# Nanobody substitutions at the interface with a bacterial DNA-binding protein

The target is a DNA-binding protein from Gammaproteobacteria.

Target sequence: MMAGEIFRLLAKGIHPETGELLPPASVVHTPEAIRLLFALAEEFSSVNFSAVKRQEKVKLTPEERREKNRAEGRPGNAYLPWSEEQKQELIALFRQGHSVSDLAGLCERSPRSIAMQLEKQALITAEQAAAFS

Starting nanobody, numbered sequentially: AVQLQASGGGFVQPGGSLRLSCAASGFTFSTYSMGWFRQAPGKEREFVSYISSSGGAAYYEDSVKGRFTISRDNSKNTVYLQMNSLRAEDTATYYCAAAEEFGLKPPRYKYWGQGTQVTVSS

Predicted complex (target, then binder):
């Protein structure tokens, strides 16, 4: 993923790794932050973020993250990374005809997060994924 | 200490019904998804049913779909399996298990109950 795409997603209030909406209280929703993030997206449009050292985040255990998600009315696994096993199970269930909405319920993730994962796996088009904003 | 106590098993004739219960303690039940597995002697433990942590989504193995219903009551820290139209092939020890995320395979499940025996015979 290019660094410009990450900044553009953040400017839209979207978590770059999970596809979930960022919390309403996040500073990324301020007009100044949005303007800066779009400017950075232009400046770093050709930078490959996968080659940049990952910054350390505030670390909640998975259980603590799930508790916070529940308290704030979000899907239980919001903001948790996808394991390879989860991706494989998602793909298999989608090919069996389960809808994005069904899979969102089973995986306890937003429909947008499911659609982003399916798009990354080339199971739906970007246009189809965009319908779950 | 974490405990999952399964109960409600027994002997029943083909076509009969049983309701299994699994009482949980020692962890935050409402943040865990729950599953039922079963194991017949000499066989591997197999998936039966799953319910999300909120109770809003459920999934069933094909051979039990339409006959079994999983449910949960987070206020009582309990998951249930209603088994209708029981068949001889449903004979097994039934285990409840807790997982942090959706999964169809035993290694996905962090906590396991001791099981309850279900025997279906004429």
């Amino acid at each position: 993923m290019m660094a410009g795409e990450i900044f553009r997603l953040l400017a839209k209030g979207i978590h770059p790794e999970t596809g979930e909406l960022l919390p309403p209280a996040s500073v990324v929703h301020t007009p100044e932050a949005i303007r800066l993030l779009f400017a950075l997206a232009e400046e770093f449009s050709s930078v490959n973020f996968s080659a940049v050292k990952r910054q350390e985040k505030v670390k909640l255990t998975p259980e603590e993250r799930r508790e916070k998600n529940r308290a704030e009315g979000r899907p239980g696994n919001a903001y948790l990374p996808w394991s390879e096993e989860q991706k494989q199970e998602l793909i298999a269930l989608f090919r069996q005809g389960h809808s994005v909405s069904d899979l969102a319920g089973l995986c306890e993730r937003s429909p947008r997060s499911i659609a982003m994962q399916l798009e990354k796996q080339a199971l739906i088009t970007a246009e189809q994924a965009a319908a779950f904003s | 200490a974490v405990q999952l106590q399964a109960s409600g098993g027994g002997f029943v004739q083909p076509g009969g019904s049983l309701r299994l219960s699994c009482a949980a303690s020692g962890f935050t039940f409402s943040t865990y998804s729950m599953g039922w597995f079963r194991q017949a002697p000499g066989k591997e433990r197999e998936f039966v049913s799953y319910i999300s942590s909120s109770g809003g989504a459920a999934y069933y193995e094909d051979s039990v779909k339409g006959r079994f219903t999983i449910s949960r009551d987070n206020s009582k820290n309990t998951v249930y399996l209603q088994m209708n139209s029981l068949r001889a092939e449903d004979t097994a020890t039934y285990y409840c298990a807790a997982a942090e995320e959706f999964g169809l395979k035993p290694p996905r499940y962090k906590y396991w109950g001791q099981g309850t025996q279900v025997t279906v015979s004429s």

Every structure and effect described here is computed, and none rests on a measurement.

## CDR3 and CDR1 against the target helices

The first mutant adds E100K and L104E to CDR3 of the starting design, the initial baseline. Binder E100 forms a salt bridge with target R66 but lies near the like-charged E63, while binder L104 grazes target E89. Once both are introduced, the nanobody is predicted to become a much weaker binder. It has no reliable pose, so neither charge change can be singled out.

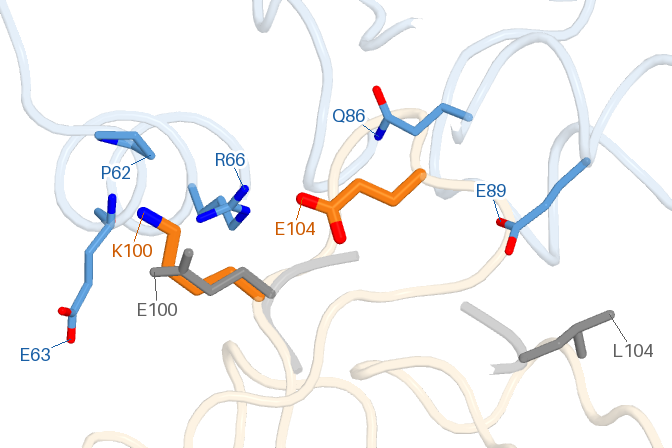
E100K and L104E overlaid on the baseline pose near target E63, R66 and E89, with old side chains gray, new ones orange and target residues blue. Each close-up shows one of several predicted models, with close polar atoms joined by dashes; the description keeps to bonds found in a majority of the models.

T31I and F102V replace CDR1's T31, which rests against target E67, and CDR3's F102, which covers target L93 and L106. The nanobody is now expected to bind far less readily. Its placement is uncertain, leaving the cause unresolved.

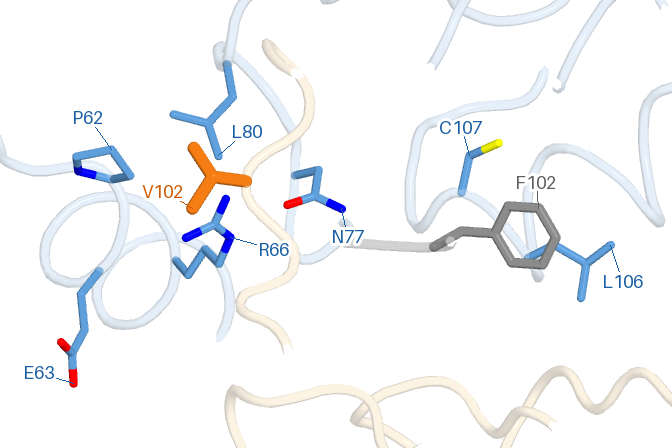
F102V overlaid on the baseline pose, with target R66, N77 and L106.

## CDR2 and CDR1 around target E108

S52K and A58F alter CDR2, where S52 lies against target E108 and A58 skims target L106. With both in the sequence, predicted affinity is much lower. No dependable pose emerges; two bulkier side chains may crowd this surface.

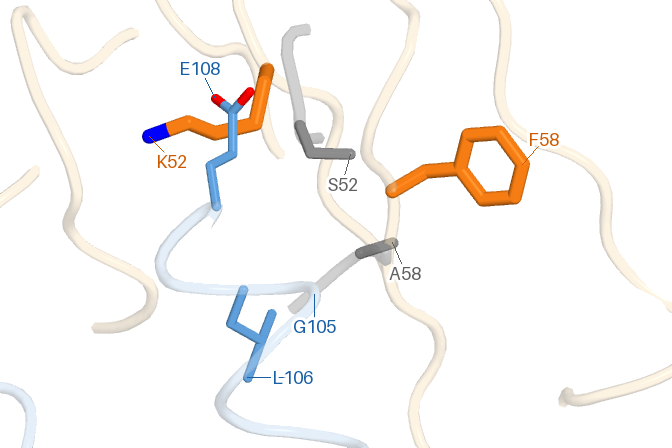
S52K and A58F beside target G105, L106 and E108.

S33H replaces a CDR1 serine that hydrogen-bonds to target E108. The prediction is that it sharply reduces binding. The complex is poorly defined, possibly because a ring cannot fit where the small hydroxyl sits.

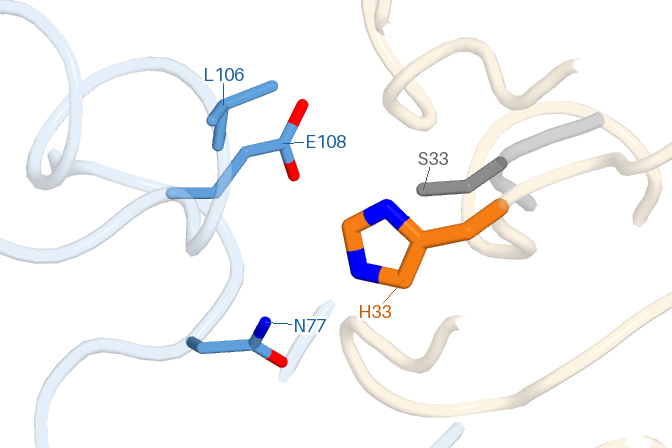
S33H with target N77, L106 and E108.

S53H changes a CDR2 serine hydrogen-bonded to target R70 and E108, and K105R changes a CDR3 lysine with no stable partner. The predicted outcome is a gain of affinity, and both enter the baseline. Binder H53 lies against target R70, and binder R105 forms a salt bridge with target E85. Hydrogen bonds also shift: binder T31 and Y59 gain them to target R70 and Q96, respectively, while binder positions 33, 50 and 53 lose theirs. Ring packing or the new charge pair may outweigh these losses.

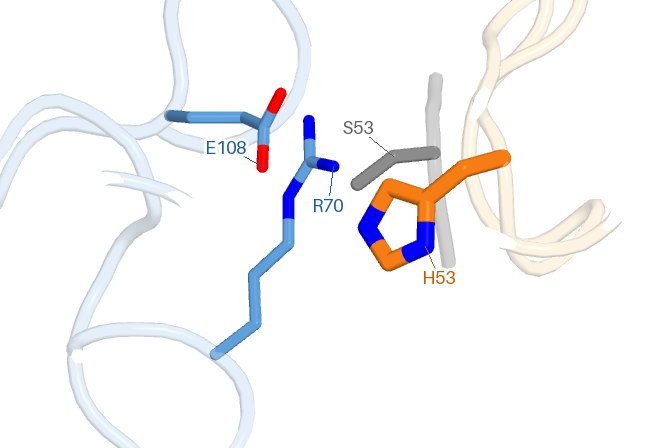
S53H beside target R70 and E108.

## The charged helix and neighboring loop contacts

E100H replaces the CDR3 glutamate that pairs with target R66 while pressing against the acidic E63. Once it is introduced, the modelled nanobody becomes a tighter binder, and the substitution is kept. Binder H100 contacts target E63, R66 and E67, hydrogen-bonds to the latter two and retains a backbone bond to R70. Binder K110 gains a salt bridge with target E63, and binder F102 reaches target E89. Histidine probably suits this mixed-charge patch because it removes repulsion and can both donate and accept hydrogen bonds.

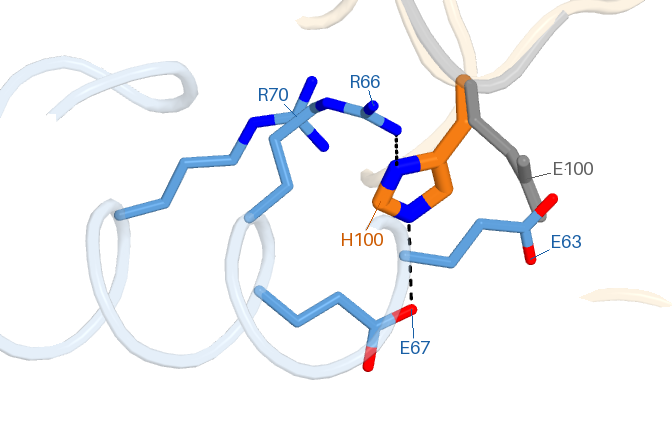
E100H among target E63, R66, E67 and R70.

S52T adds a methyl group to a CDR2 residue that has no persistent contact in this baseline. The nanobody is now predicted to bind less readily. Binder T52 only brushes target G105, L106 and E108, while binder H100 loses its hydrogen bonds to target R66 and E67. The branched side chain may shift the fit enough to disturb CDR3.

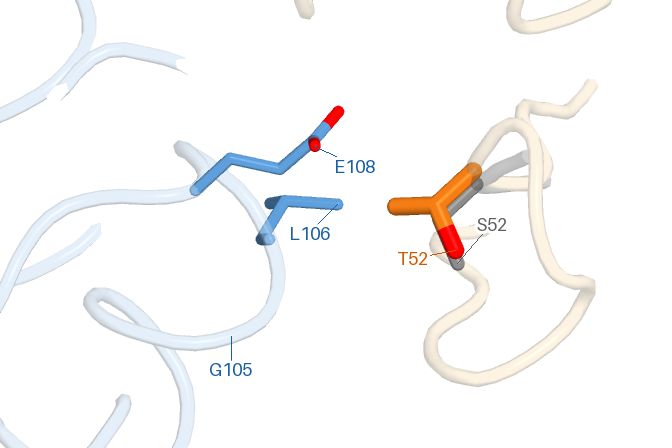
S52T near target G105, L106 and E108.

H100Y and G103R replace that CDR3 histidine and a glycine that lightly touches target E89. With both in the sequence, computed affinity is much lower. Binder R103 gains a salt bridge with target E85 and contact with Q86, but binder Y100 keeps only the contact with target E63 and the backbone bond to R70. Binder F102 and R108 also lose target E89. The added charge pair apparently cannot compensate.

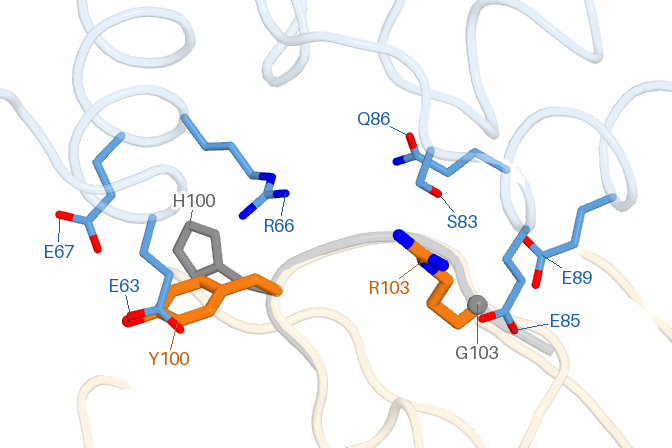
H100Y and G103R with target E63, R66, E67, E85 and Q86.

## The patch around target L93 and L106

A58T and Y59N alter CDR2, where A58 has no regular partner and Y59 lies against target L93, H98 and L106 and hydrogen-bonds to Q96. The prediction is that the pair enhances binding, and both are carried forward. Binder N59 keeps both leucine contacts and hydrogen-bonds to target H98, while binder T58 makes only glancing contact. Binder A57 meets target G105, and the framework's D62 and Y60 backbone hydrogen-bond to target Q96, although binder K110 loses its salt bridge. The smaller residue at 59 may let this strand approach more closely, but its effect is not isolated.

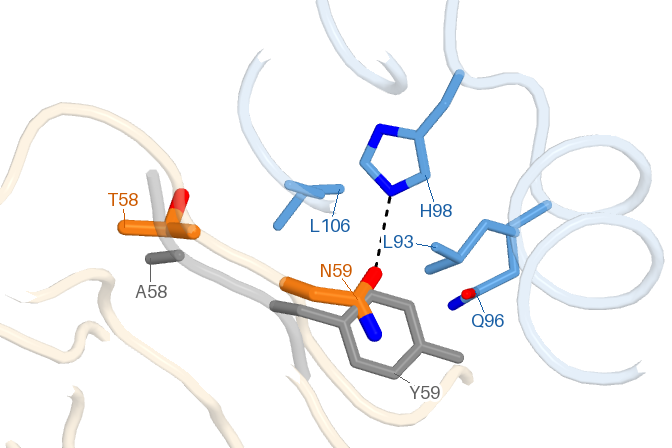
Y59N and A58T beside target L93, Q96, H98 and L106.

F102V returns, now with R108K. In CDR3, F102 contacts target E89, L93 and L106, and R108 forms salt bridges with target E85 and E89. The predicted outcome is essentially no change in affinity, and the baseline stands. Binder V102 keeps only target L106, and binder K108 only target E89. Binder N59 loses target L106, but new contacts from binder H53, N59 and L104 to target E108, Q96 and L93, respectively, may compensate. Valine is therefore tolerated here, suggesting that the earlier loss involved T31I or the different background.

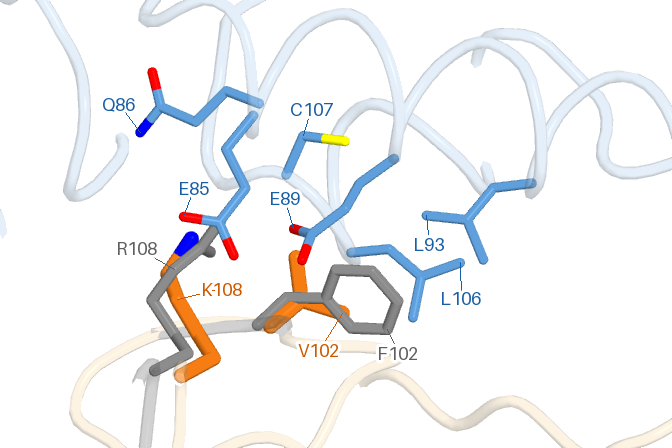
F102V and R108K with target E85, E89, L93 and L106.

T31G and F102H replace the CDR1 threonine whose backbone bonds to target R70 and the same CDR3 phenylalanine. Once they are introduced, the nanobody is expected to become a weaker binder. Binder G31 preserves the backbone bond, and binder H102 still touches both target leucines while hydrogen-bonding to target E89. The contacts do not explain the decline; glycine's flexibility or a polar ring against leucines might.

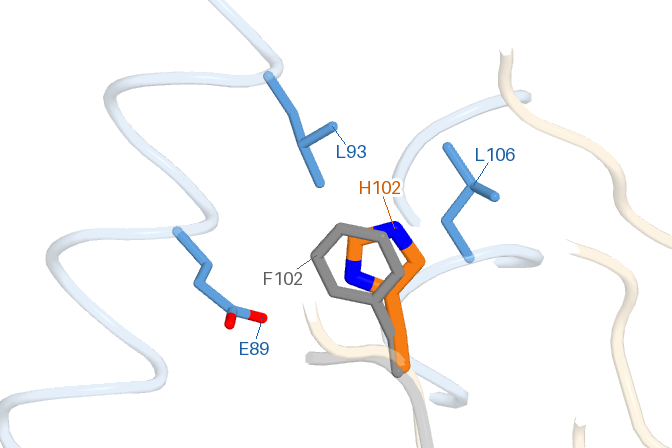
F102H against target E89, L93 and L106.

## The CDR3 contact network and target R70

L104N replaces a CDR3 leucine that now rests against target E89 and hydrogen-bonds to it through the backbone. The nanobody is predicted to bind far less readily. No reliable pose remains, suggesting that the nonpolar side chain supports the packing or shape of the loop.

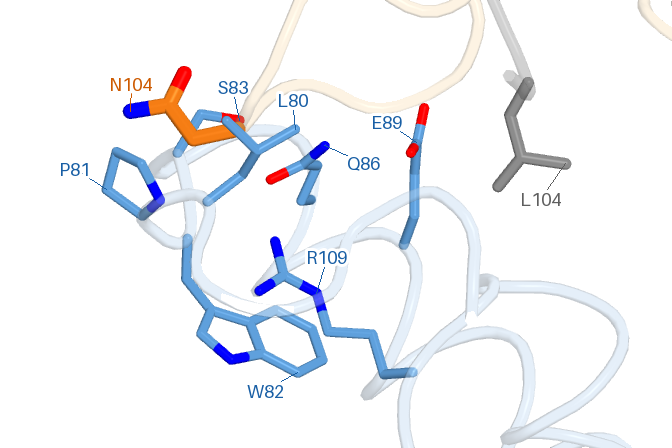
L104N overlaid on the baseline pose near target W82, Q86 and E89.

E101L and F102M change adjacent CDR3 residues. Binder E101 forms a salt bridge with target R66 and hydrogen-bonds to N77 and Q86, while binder F102 covers the target leucines. With both substitutions in the sequence, predicted affinity is much lower. The binding geometry is uncertain. Leucine cannot reproduce glutamate's polar bonds, a plausible cause, though methionine may contribute.

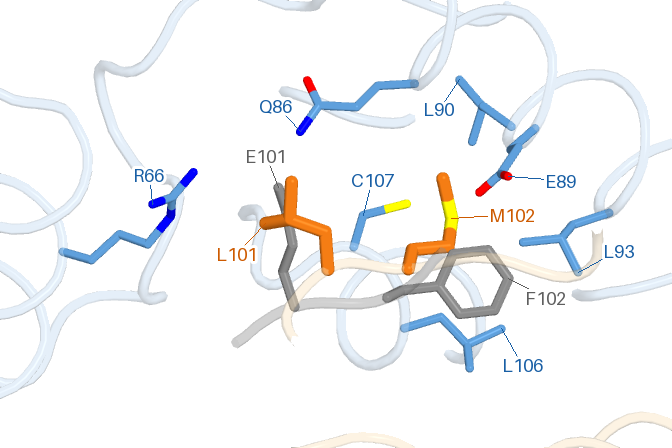
F102M and E101L with target R66, Q86, L93 and L106.

H100D and E101W replace both CDR3 residues that engage target R66. The calculation indicates that they greatly reduce binding. No convincing pose is found. Aspartate may restore repulsion with target E63, while tryptophan puts bulk in place of a salt bridge.

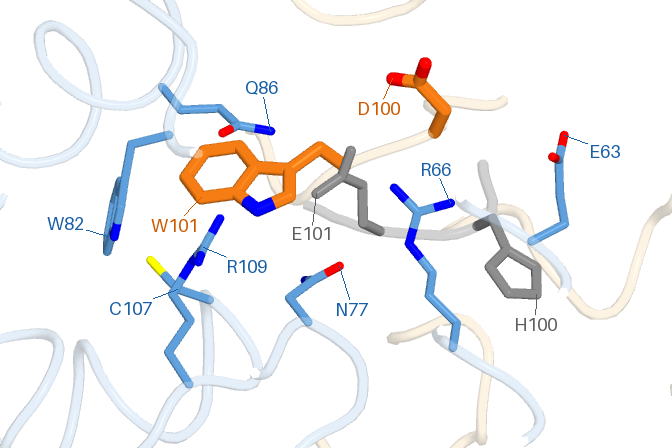
E101W and H100D near target E63, R66, N77 and Q86.

H100E and R105K restore two starting residues in CDR3, where H100 hydrogen-bonds to target R66 and E67 and R105 now only skims target E85 and E89. The predicted outcome is a large loss of affinity. Binder E100 lacks those bonds and again sits beside the like-charged target E63, while binder K105 grazes target E85. Given the earlier effect of E100H alone, position 100 probably accounts for much of the loss.

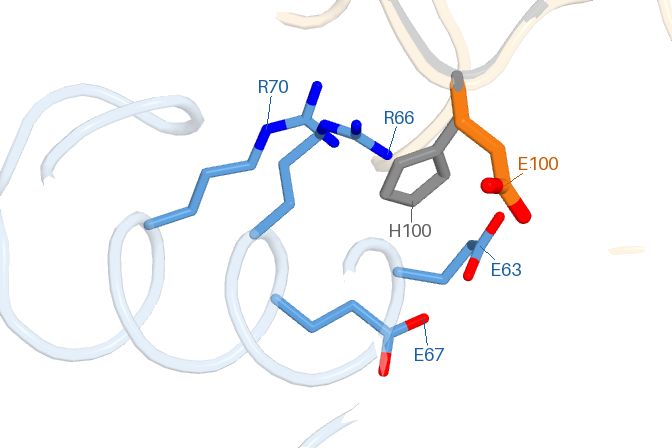
H100E among target E63, R66, E67 and R70.

H53S and H100E revert both interface histidines: binder H53 now hydrogen-bonds to target R70 as well as lying against it, and binder H100 spans target E63, R66 and E67. Once both are reverted, the modelled nanobody becomes a much weaker binder. It cannot be placed reliably, consistent with the histidines helping to anchor it on this helix.

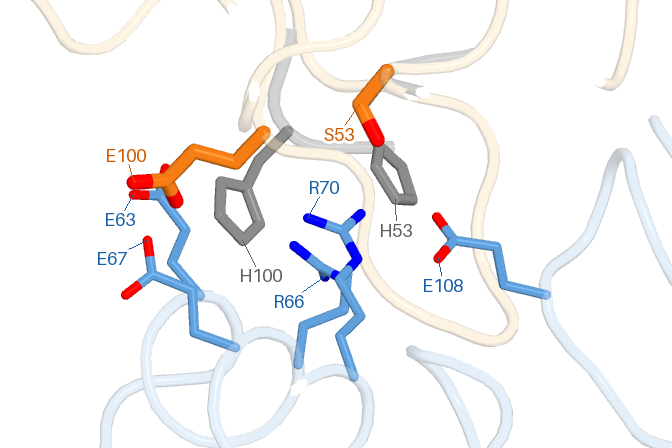
H100E and H53S overlaid on the baseline pose near target E63, R66, R70 and E108.

H53W enlarges the CDR2 ring against target R70, and E101Q neutralizes the CDR3 partner of target R66, N77 and Q86. The nanobody is now expected to bind far less readily. Without a dependable pose, crowding by tryptophan and loss of the salt bridge both remain possible causes.

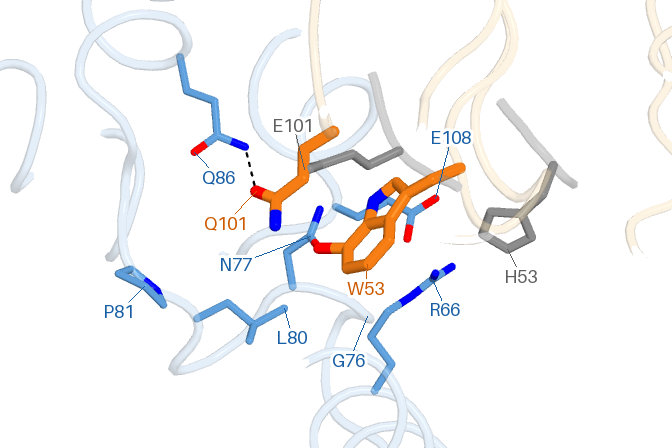
E101Q and H53W with target R66, N77, Q86 and E108.

H100Q and F102I remove the CDR3 rings that contact the target's charged helix and leucine patch, respectively. With both in the sequence, computed affinity is much lower. The pose is unresolved. Polarity at 100 and hydrophobicity at 102 seem insufficient without suitable shapes, although the two effects cannot be separated.

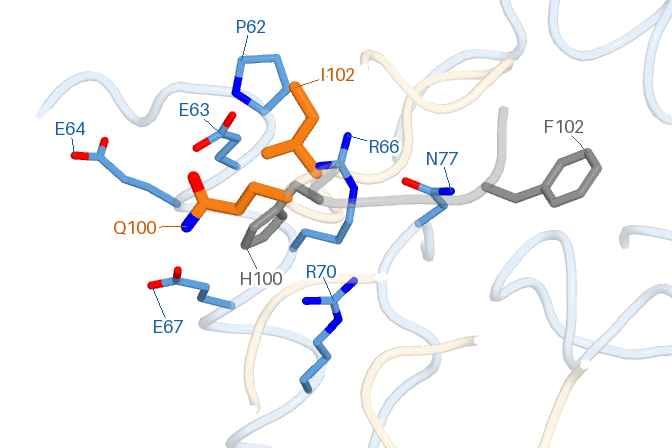
H100Q and F102I overlaid on the baseline pose near target E63, R66, E67 and R70.

## The whole interface

The best design carries S53H, A58T, Y59N, E100H and K105R. It is predicted to bind far better than the starting nanobody, with a confidently modelled interface.

Final sequence: AVQLQASGGGFVQPGGSLRLSCAASGFTFSTYSMGWFRQAPGKEREFVSYISHSGGATNYEDSVKGRFTISRDNSKNTVYLQMNSLRAEDTATYYCAAAHEFGLRPPRYKYWGQGTQVTVSS

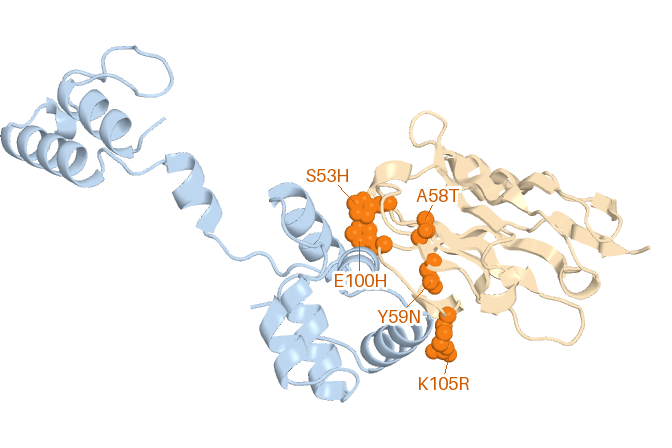
The final complex, with the target pale blue, the binder pale orange and side chains that differ from the start as orange spheres.

The predictions favor a binder whose CDR3 carries much of the interface. That means histidine at 100 against target E63, R66 and E67, glutamate at 101 for target R66, N77 and Q86, and leucine at 104 beside target E89. Binder position 102 suits a nonpolar side chain over target L93 and L106, and position 108 a positive one facing target E85 and E89. In CDR2, the favored residues are histidine at 53 against target R70 and asparagine at 59 beside target H98, although these gains come paired with K105R and A58T, respectively.

The predictions argue against enlarging the binder's serines at 33 and 52 or putting a polar residue at 104. They also disfavor an acid at binder position 100 and, on evidence from paired substitutions only, removal of the acid at 101.